A minibinder against a bacterial DNA polymerase beta subunit

The target was a bacterial DNA polymerase beta subunit, possibly a single domain of it: MGAMAFQDVPMAVEISSTLPDNLALERFCRRHHIVRLSVFGSAAREEIQPQSDVDFLVEYEAGHRHSLVALQQMEDELSELCGGRKVDLVNPRYLNPRLRDRILAEARLQYAEG

The starting design was a 75-residue minibinder: SPEERRRELEAELNEIGEFAMQQFGAIRRGEASIPRATARAMIAKLEGIIALSLDEALRQAARRLKRQLEDFLAQ

Predicted starting complex, target first:
Amino acid sequence: MGAMAFQDVPMAVEISSTLPDNLALERFCRRHHIVRLSVFGSAAREEIQPQSDVDFLVEYEAGHRHSLVALQQMEDELSELCGGRKVDLVNPRYLNPRLRDRILAEARLQYAEG
Amino acid sequence: SPEERRRELEAELNEIGEFAMQQFGAIRRGEASIPRATARAMIAKLEGIIALSLDEALRQAARRLKRQLEDFLAQ
């Protein structure tokens, strides 16, 4: 069983992908009151390098207030889900409208509550 | 009372954190900015929280945020 693992792993896919799987991400989003999570930047274009930060667009439940401790914990947890990469969590509410439109146009949805 | 003071420091910390934390990604990309005087005022408030809080988790969170603001001002 162990020796066969090398034959089953496509080289190009391994190099290009560091995003968490859907189930882990869904559990993370539900735990942290996230209603919508997308990637943008190099992750959305599949141009991630081994040390690249991962850019996320995040929208939270309406009226949800954030403690600083909770925000920092969430950032650390998401970083661990992304293989220890540094993550940026950007709330589109804090973007100017032109930038928001450009980022939304390139963003790739990872999670949305149903 | 010590309970009231802790609650007040935590509320102040969370207000600063909510304003600043959700902008750092955009700031690093040059897409947003915090006025430098505002960043310095936030640092001063964080220094006060660090000095006065008896809650180690609050102090650690404040130090981490202070470092991020200081890094912003150094650029």

The site on the target included a helix bearing Leu68, Leu71, Gln72, Glu75 and Asp76, acidic strand residues Asp55 and Asp88, and nearby Phe40, Asn91, Tyr94 and Leu99. The binder met it mainly with its first and third helices. All structures and binding effects described here were computed, and none was measured. Each step changed one residue of the current lead, the best design up to that point.

The first step was Ser33Pro, in a binder loop where serine made no steady contact with the target. Taken alone, the variant was predicted to bind more tightly than the starting design, and it became the current lead. Proline made no contact either, but the binder's Glu18 reached target Tyr94, and its Gln22 gained contact with target Val90 and a hydrogen bond to the Leu89 backbone. Binder Met21 lost target Leu68, and binder Gln23 lost Tyr94. Proline restricts the backbone, so it may have settled the loop in a helpful shape.

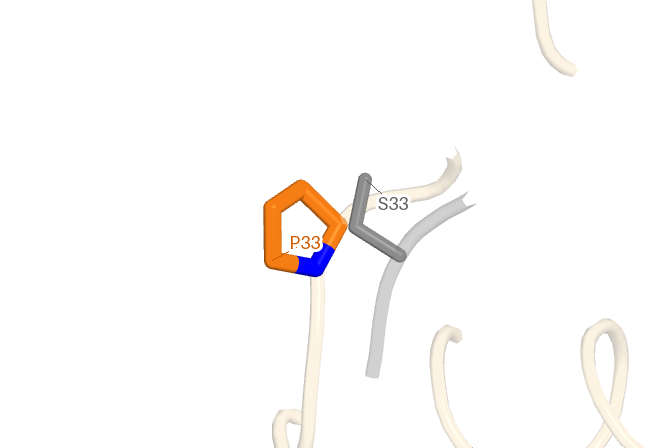
Ser33Pro with the old binder overlaid on the new pose, the old side chain gray and the new one orange; target residues, blue in these close-ups, are too distant to appear. Throughout, dashed lines are the polar contacts of just the one model drawn; the description keeps to bonds found in a majority of the models.

Next came Leu69His, at a position in the binder's third helix that had no lasting hold on the target. The mutant was expected to bind far less avidly than the current lead. Histidine did not engage the target, and the binder's Leu13 and Ala61 came away from target Leu68, with Ala61 also losing its hydrogen bond to target Gln72. The effect appeared indirect, and the contacts did not reveal its cause.

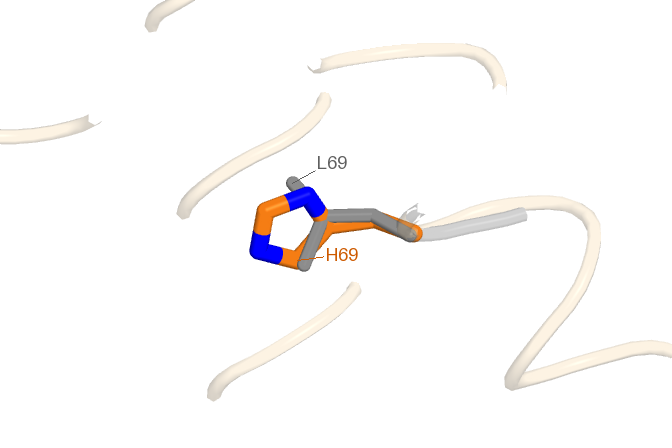
Leu69His with the old binder overlaid on the new pose and no target residue near enough to draw.

Gly17Ile replaced a glycine in the binder's first helix that only grazed target Leu68. The computed effect was strongly unfavorable for binding. No reliable pose emerged, so there were no new contacts to read. Glycine lets a helix approach another surface closely, and a branched isoleucine probably did not fit the gap.

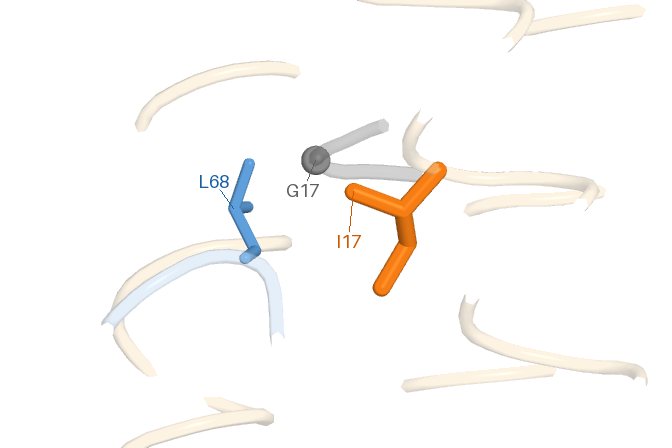
Gly17Ile in the binder, shown with target Leu68.

Ala61Asn altered a residue in the binder's third helix that rested against target Leu68 and Val69 and hydrogen-bonded through its backbone to Gln72. The prediction classed it as sharply affinity-reducing. Asparagine kept none of these contacts, and the binder's Arg64 also lost touch with Gln72. A larger, polar side chain was probably a poor match for a snug, nonpolar spot.

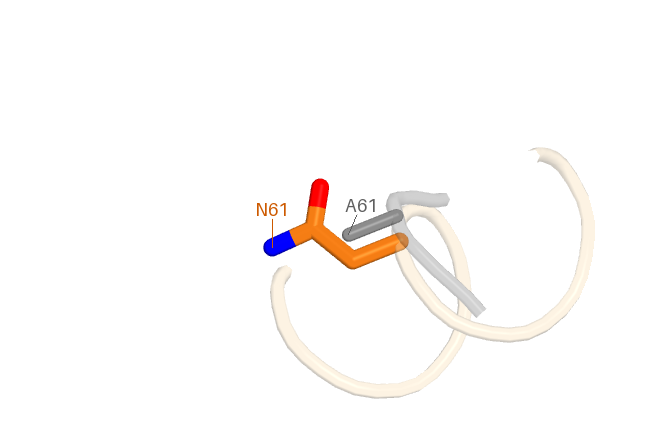
Ala61Asn with the old binder overlaid on the new pose and no target residue within drawing range.

Asn14Phe changed a first-helix residue of the binder that lay against target Ser67 and hydrogen-bonded to the Leu68 backbone. Under this change, predicted binding was much worse. Phenylalanine touched target Tyr60, His66, Ser67, Leu71 and Met74, but the pose shifted and the binder's Ala61 lost Leu68 and Gln72. The ring could not replace the amide's hydrogen bond, and making room for it probably unseated the binder. Reaching new residues did not make up for the loss.

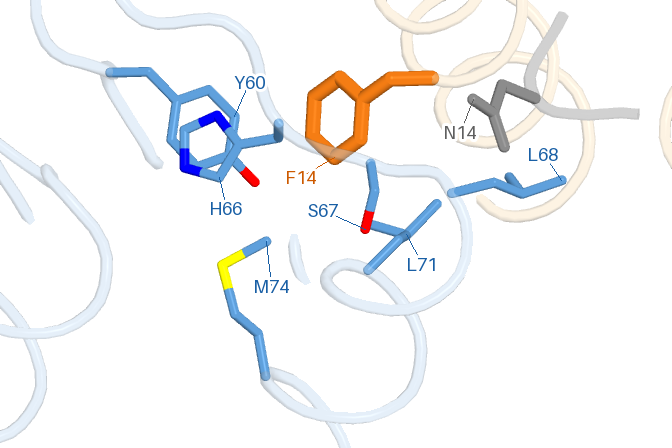
Asn14Phe in the binder, shown with target Tyr60, His66, Ser67, Leu68, Leu71 and Met74.

Arg64Tyr replaced an arginine in the binder's third helix that leaned on target Gln72 and formed salt bridges with Glu75 and Asp76. By itself, the variant was predicted to bind far less tightly than the current lead. Tyrosine found no stable partner, and the binder's Leu13 and Ala61 lost target Leu68. An uncharged ring was presumably no substitute for a long, positive side chain facing an acidic patch.

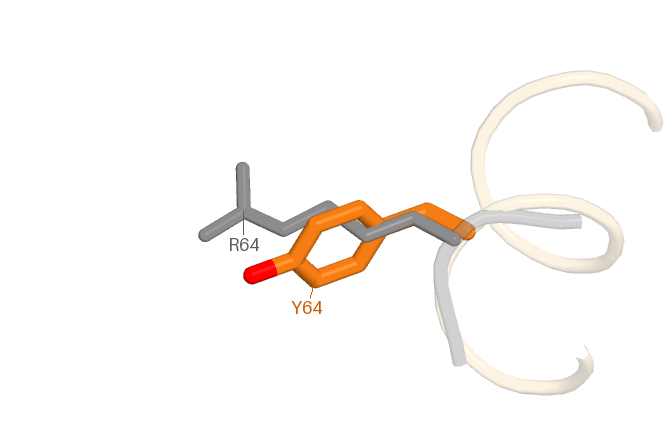
Arg64Tyr with the old binder overlaid on the new pose and no target residue close enough to show.

Gly25Asn added a side chain where the binder's first helix just brushed target Asp88. This mutant was expected to bind much less avidly than the current lead. The modelling gave no trustworthy arrangement of the complex. Crowding near Asp88 was a plausible cause, though there were no contacts to confirm it.

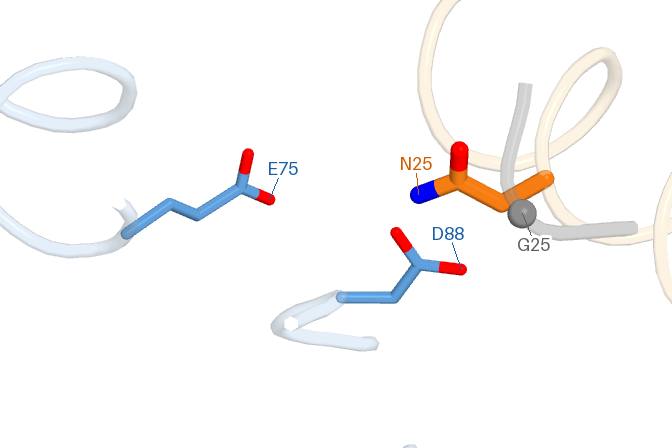
Gly25Asn in the binder, shown with target Glu75 and Asp88.

Ala61Tyr returned to the binder alanine that met target Leu68, Val69 and Gln72. Its modelled effect on binding was heavily unfavorable. Tyrosine kept only Leu68, and the binder's Arg64 lost Gln72 and its salt bridges to Glu75 and Asp76. Since both a polar amide and an aromatic ring had fared badly here, size was the likely shared problem: alanine seemed to let the helix sit close enough for Arg64 to engage.

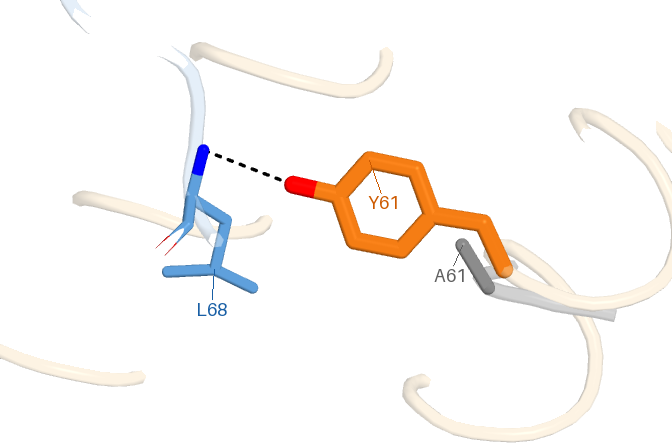
Ala61Tyr with the old binder overlaid on the new pose, shown with target Leu68.

Glu31Ala shortened a binder loop residue that lay against target Leu99. The change was predicted to be affinity-reducing, though less severely than the earlier setbacks. Alanine did not reach the target, the binder's Arg29 lost its packing against target Asp55, and binder Gln22 lost Val90 and a hydrogen bond to the Asn91 backbone. Glutamate's methylene groups can cover a nonpolar neighbor, so its length may have helped hold this edge in place.

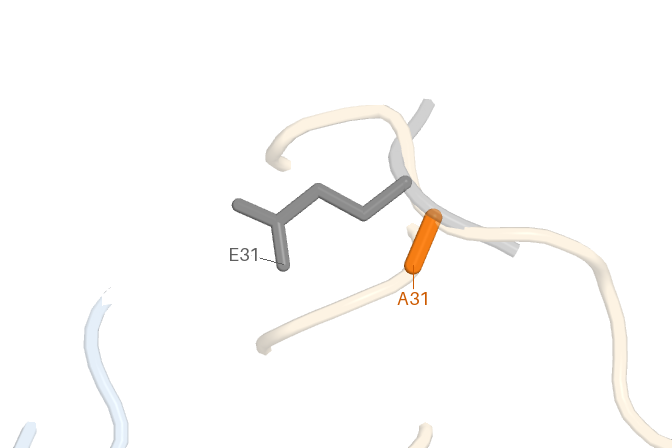
Glu31Ala with the old binder overlaid on the new pose and no target residue near enough to draw.

Arg64Thr revisited the binder arginine that spanned target Gln72, Glu75 and Asp76. With threonine there, computed binding was far worse. The new residue made no steady contact, and binder Leu13 and Ala61 again let go of target Leu68. A small replacement had now cost as heavily as a bulky one, which suggested that the position needed arginine's positive charge and reach.

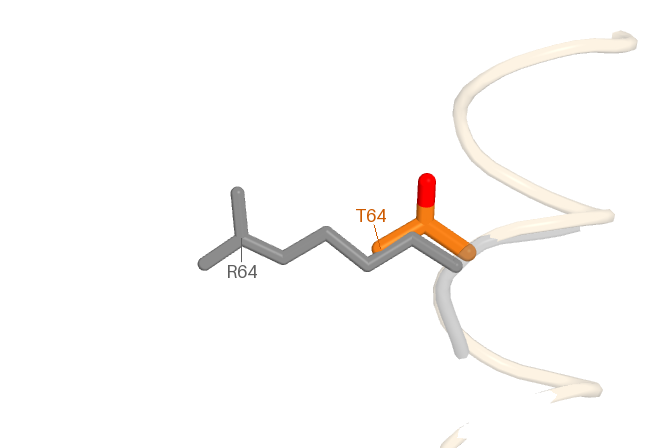
Arg64Thr with the old binder overlaid on the new pose and no target residue within drawing range.

Arg29Met changed a residue late in the binder's first helix that contacted target Phe40 and formed salt bridges with Asp55 and Asp88. On its own, the variant was predicted to bind much less tightly than the current lead. Methionine kept Phe40 and reached target Leu99 and Ile103, while the binder's Arg28 picked up a salt bridge to Asp55. The added nonpolar contact apparently could not repay the loss of a positive charge between the aspartates.

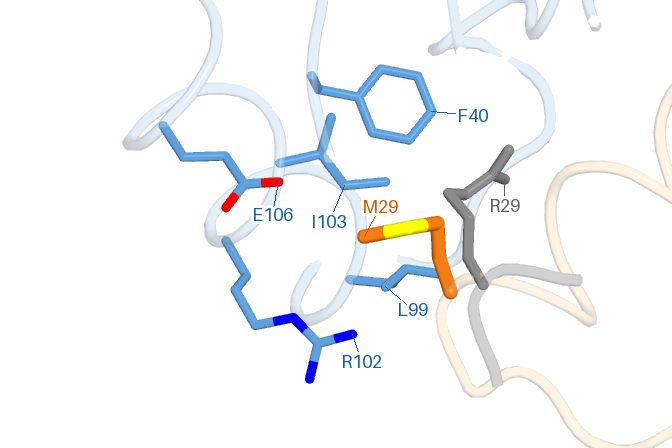
Arg29Met with the old binder overlaid on the new pose, shown with target Phe40, Leu99, Arg102, Ile103 and Glu106.

Ile34Asp altered the binder loop residue after Pro33, an isoleucine with no consistent target contact. The mutant was expected to bind far more avidly than the current lead, and it took over that role, carrying Ser33Pro with it. Aspartate also stayed clear of the target. Elsewhere, binder Glu15 gained a salt bridge to target Arg65, binder Met21 regained Leu68, and binder Arg28 reached Lys86. In exchange, binder Leu13 lost Leu68, Gln22 lost Val90, and Arg64 lost its bridge to Glu75. Aspartate may have favored a loop shape that seated the helices better, but the contacts alone did not explain the size of the gain.

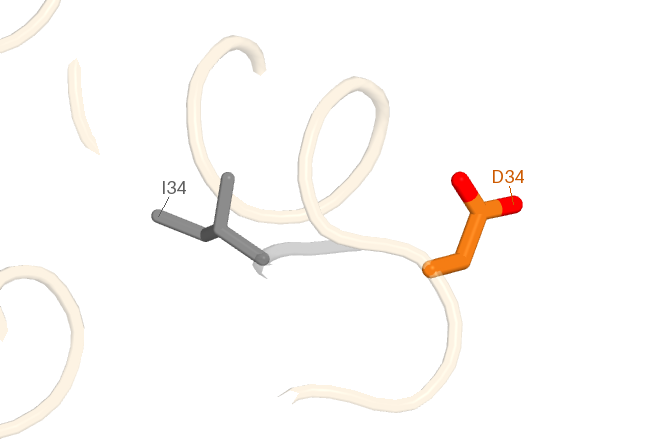
Ile34Asp with the old binder overlaid on the new pose and no target residue close enough to show.

Gly25Ala added a methyl group to the binder glycine that skimmed target Asp88. The predicted effect was about neutral for binding, and the change was not kept. Alanine settled against Asp88 and binder Gln22 recovered target Val90, but binder Arg29 lost its salt bridge to Asp88. The position seemed to have room for a methyl group though not for asparagine, with the caveat that the two were tried on different leads.

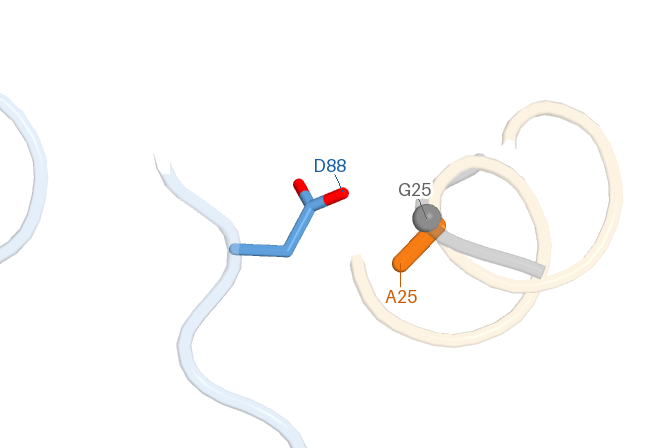
Gly25Ala in the binder, shown with target Asp88.

Arg28Lys replaced a first-helix arginine of the binder that formed salt bridges with target Asp53 and Asp88 and touched Lys86. The model classed it as roughly affinity-neutral, so arginine stayed. Lysine preserved the salt bridges and gave up only Lys86. Positive charge therefore seemed to matter more here than the shape of the group carrying it.

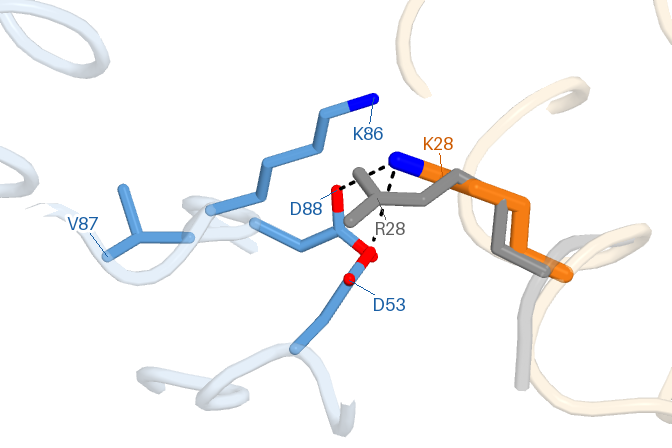
Arg28Lys in the binder, shown with target Asp53, Lys86, Val87 and Asp88.

Leu69His was then tried on the lead containing Asp34, where the binder's Leu69 still had no steady target contact. This time predicted binding was essentially unaffected, and the change was not carried forward. Histidine again made no contact. The same substitution had been very costly before Ile34Asp, so its effect seemed to depend on the rest of the binder, perhaps because the newer lead held its pose more firmly.

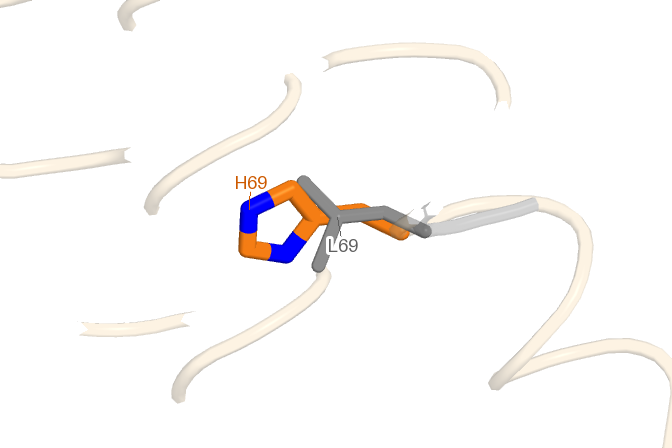
Leu69His in the binder, with no target residue near enough to draw.

Ala62Met lengthened a residue in the binder's third helix that lay just at the edge of target Leu68. Taken alone, the variant was predicted to bind about as tightly as the current lead, which remained in place. Methionine likewise only brushed Leu68. Unlike the neighboring position 61, this one probably pointed far enough from the target to accept extra bulk without gaining from it.

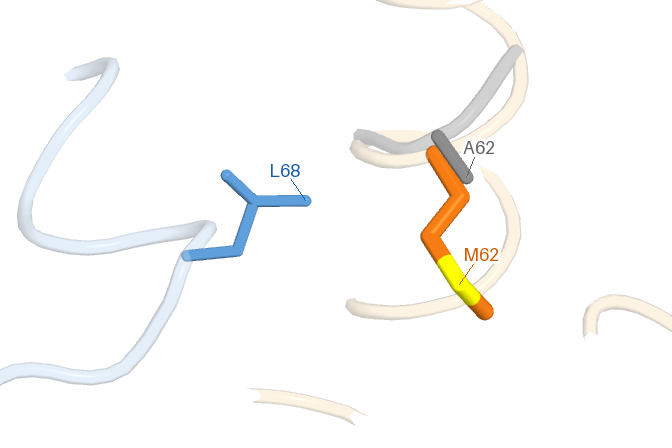
Ala62Met in the binder, shown with target Leu68.

The best design carried Ser33Pro and Ile34Asp. It had a confidently modelled interface and was predicted to bind far better than the starting design. Its sequence was: SPEERRRELEAELNEIGEFAMQQFGAIRRGEAPDPRATARAMIAKLEGIIALSLDEALRQAARRLKRQLEDFLAQ

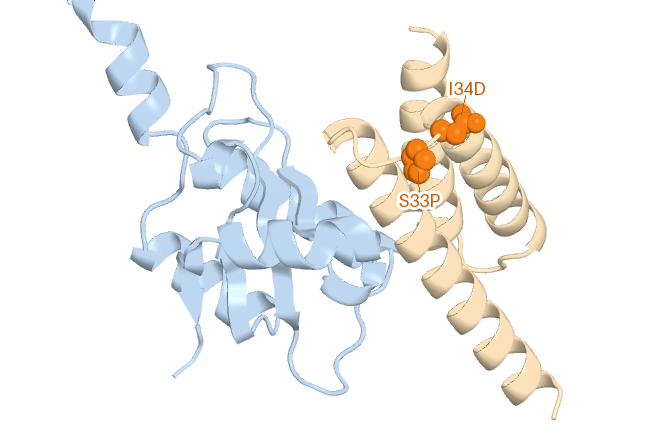
The whole final complex, with the target pale blue, the binder pale orange and the side chains that differ from the start as orange spheres.

The predictions favored a binder that fitted closely around target Leu68 and met the acidic patches with positive charge. Near Leu68, that meant a hydrogen-bonding asparagine at binder position 14 and very small residues at 17 and 61, with Met21 and Leu58 adding nonpolar contact. Position 25, beside target Asp88, suited glycine or alanine. The favored charges were binder Arg64 facing target Asp76, Arg29 by Asp55 and Asp88, and arginine or lysine at 28 facing Asp53 and Asp88. Binder Glu31 against target Leu99 was better than alanine. Binder Glu15, Glu18, Phe19 and Gln22 completed the interface around target Arg65, Leu89, Asn91 and Tyr94, but were never varied.

The predictions argued against adding bulk at binder positions 14, 17 and 61, going beyond alanine at 25, or removing the charge at 29 or 64, even when new nonpolar contacts appeared. They favored proline and aspartate at loop positions 33 and 34, where neither residue made steady contact with the target.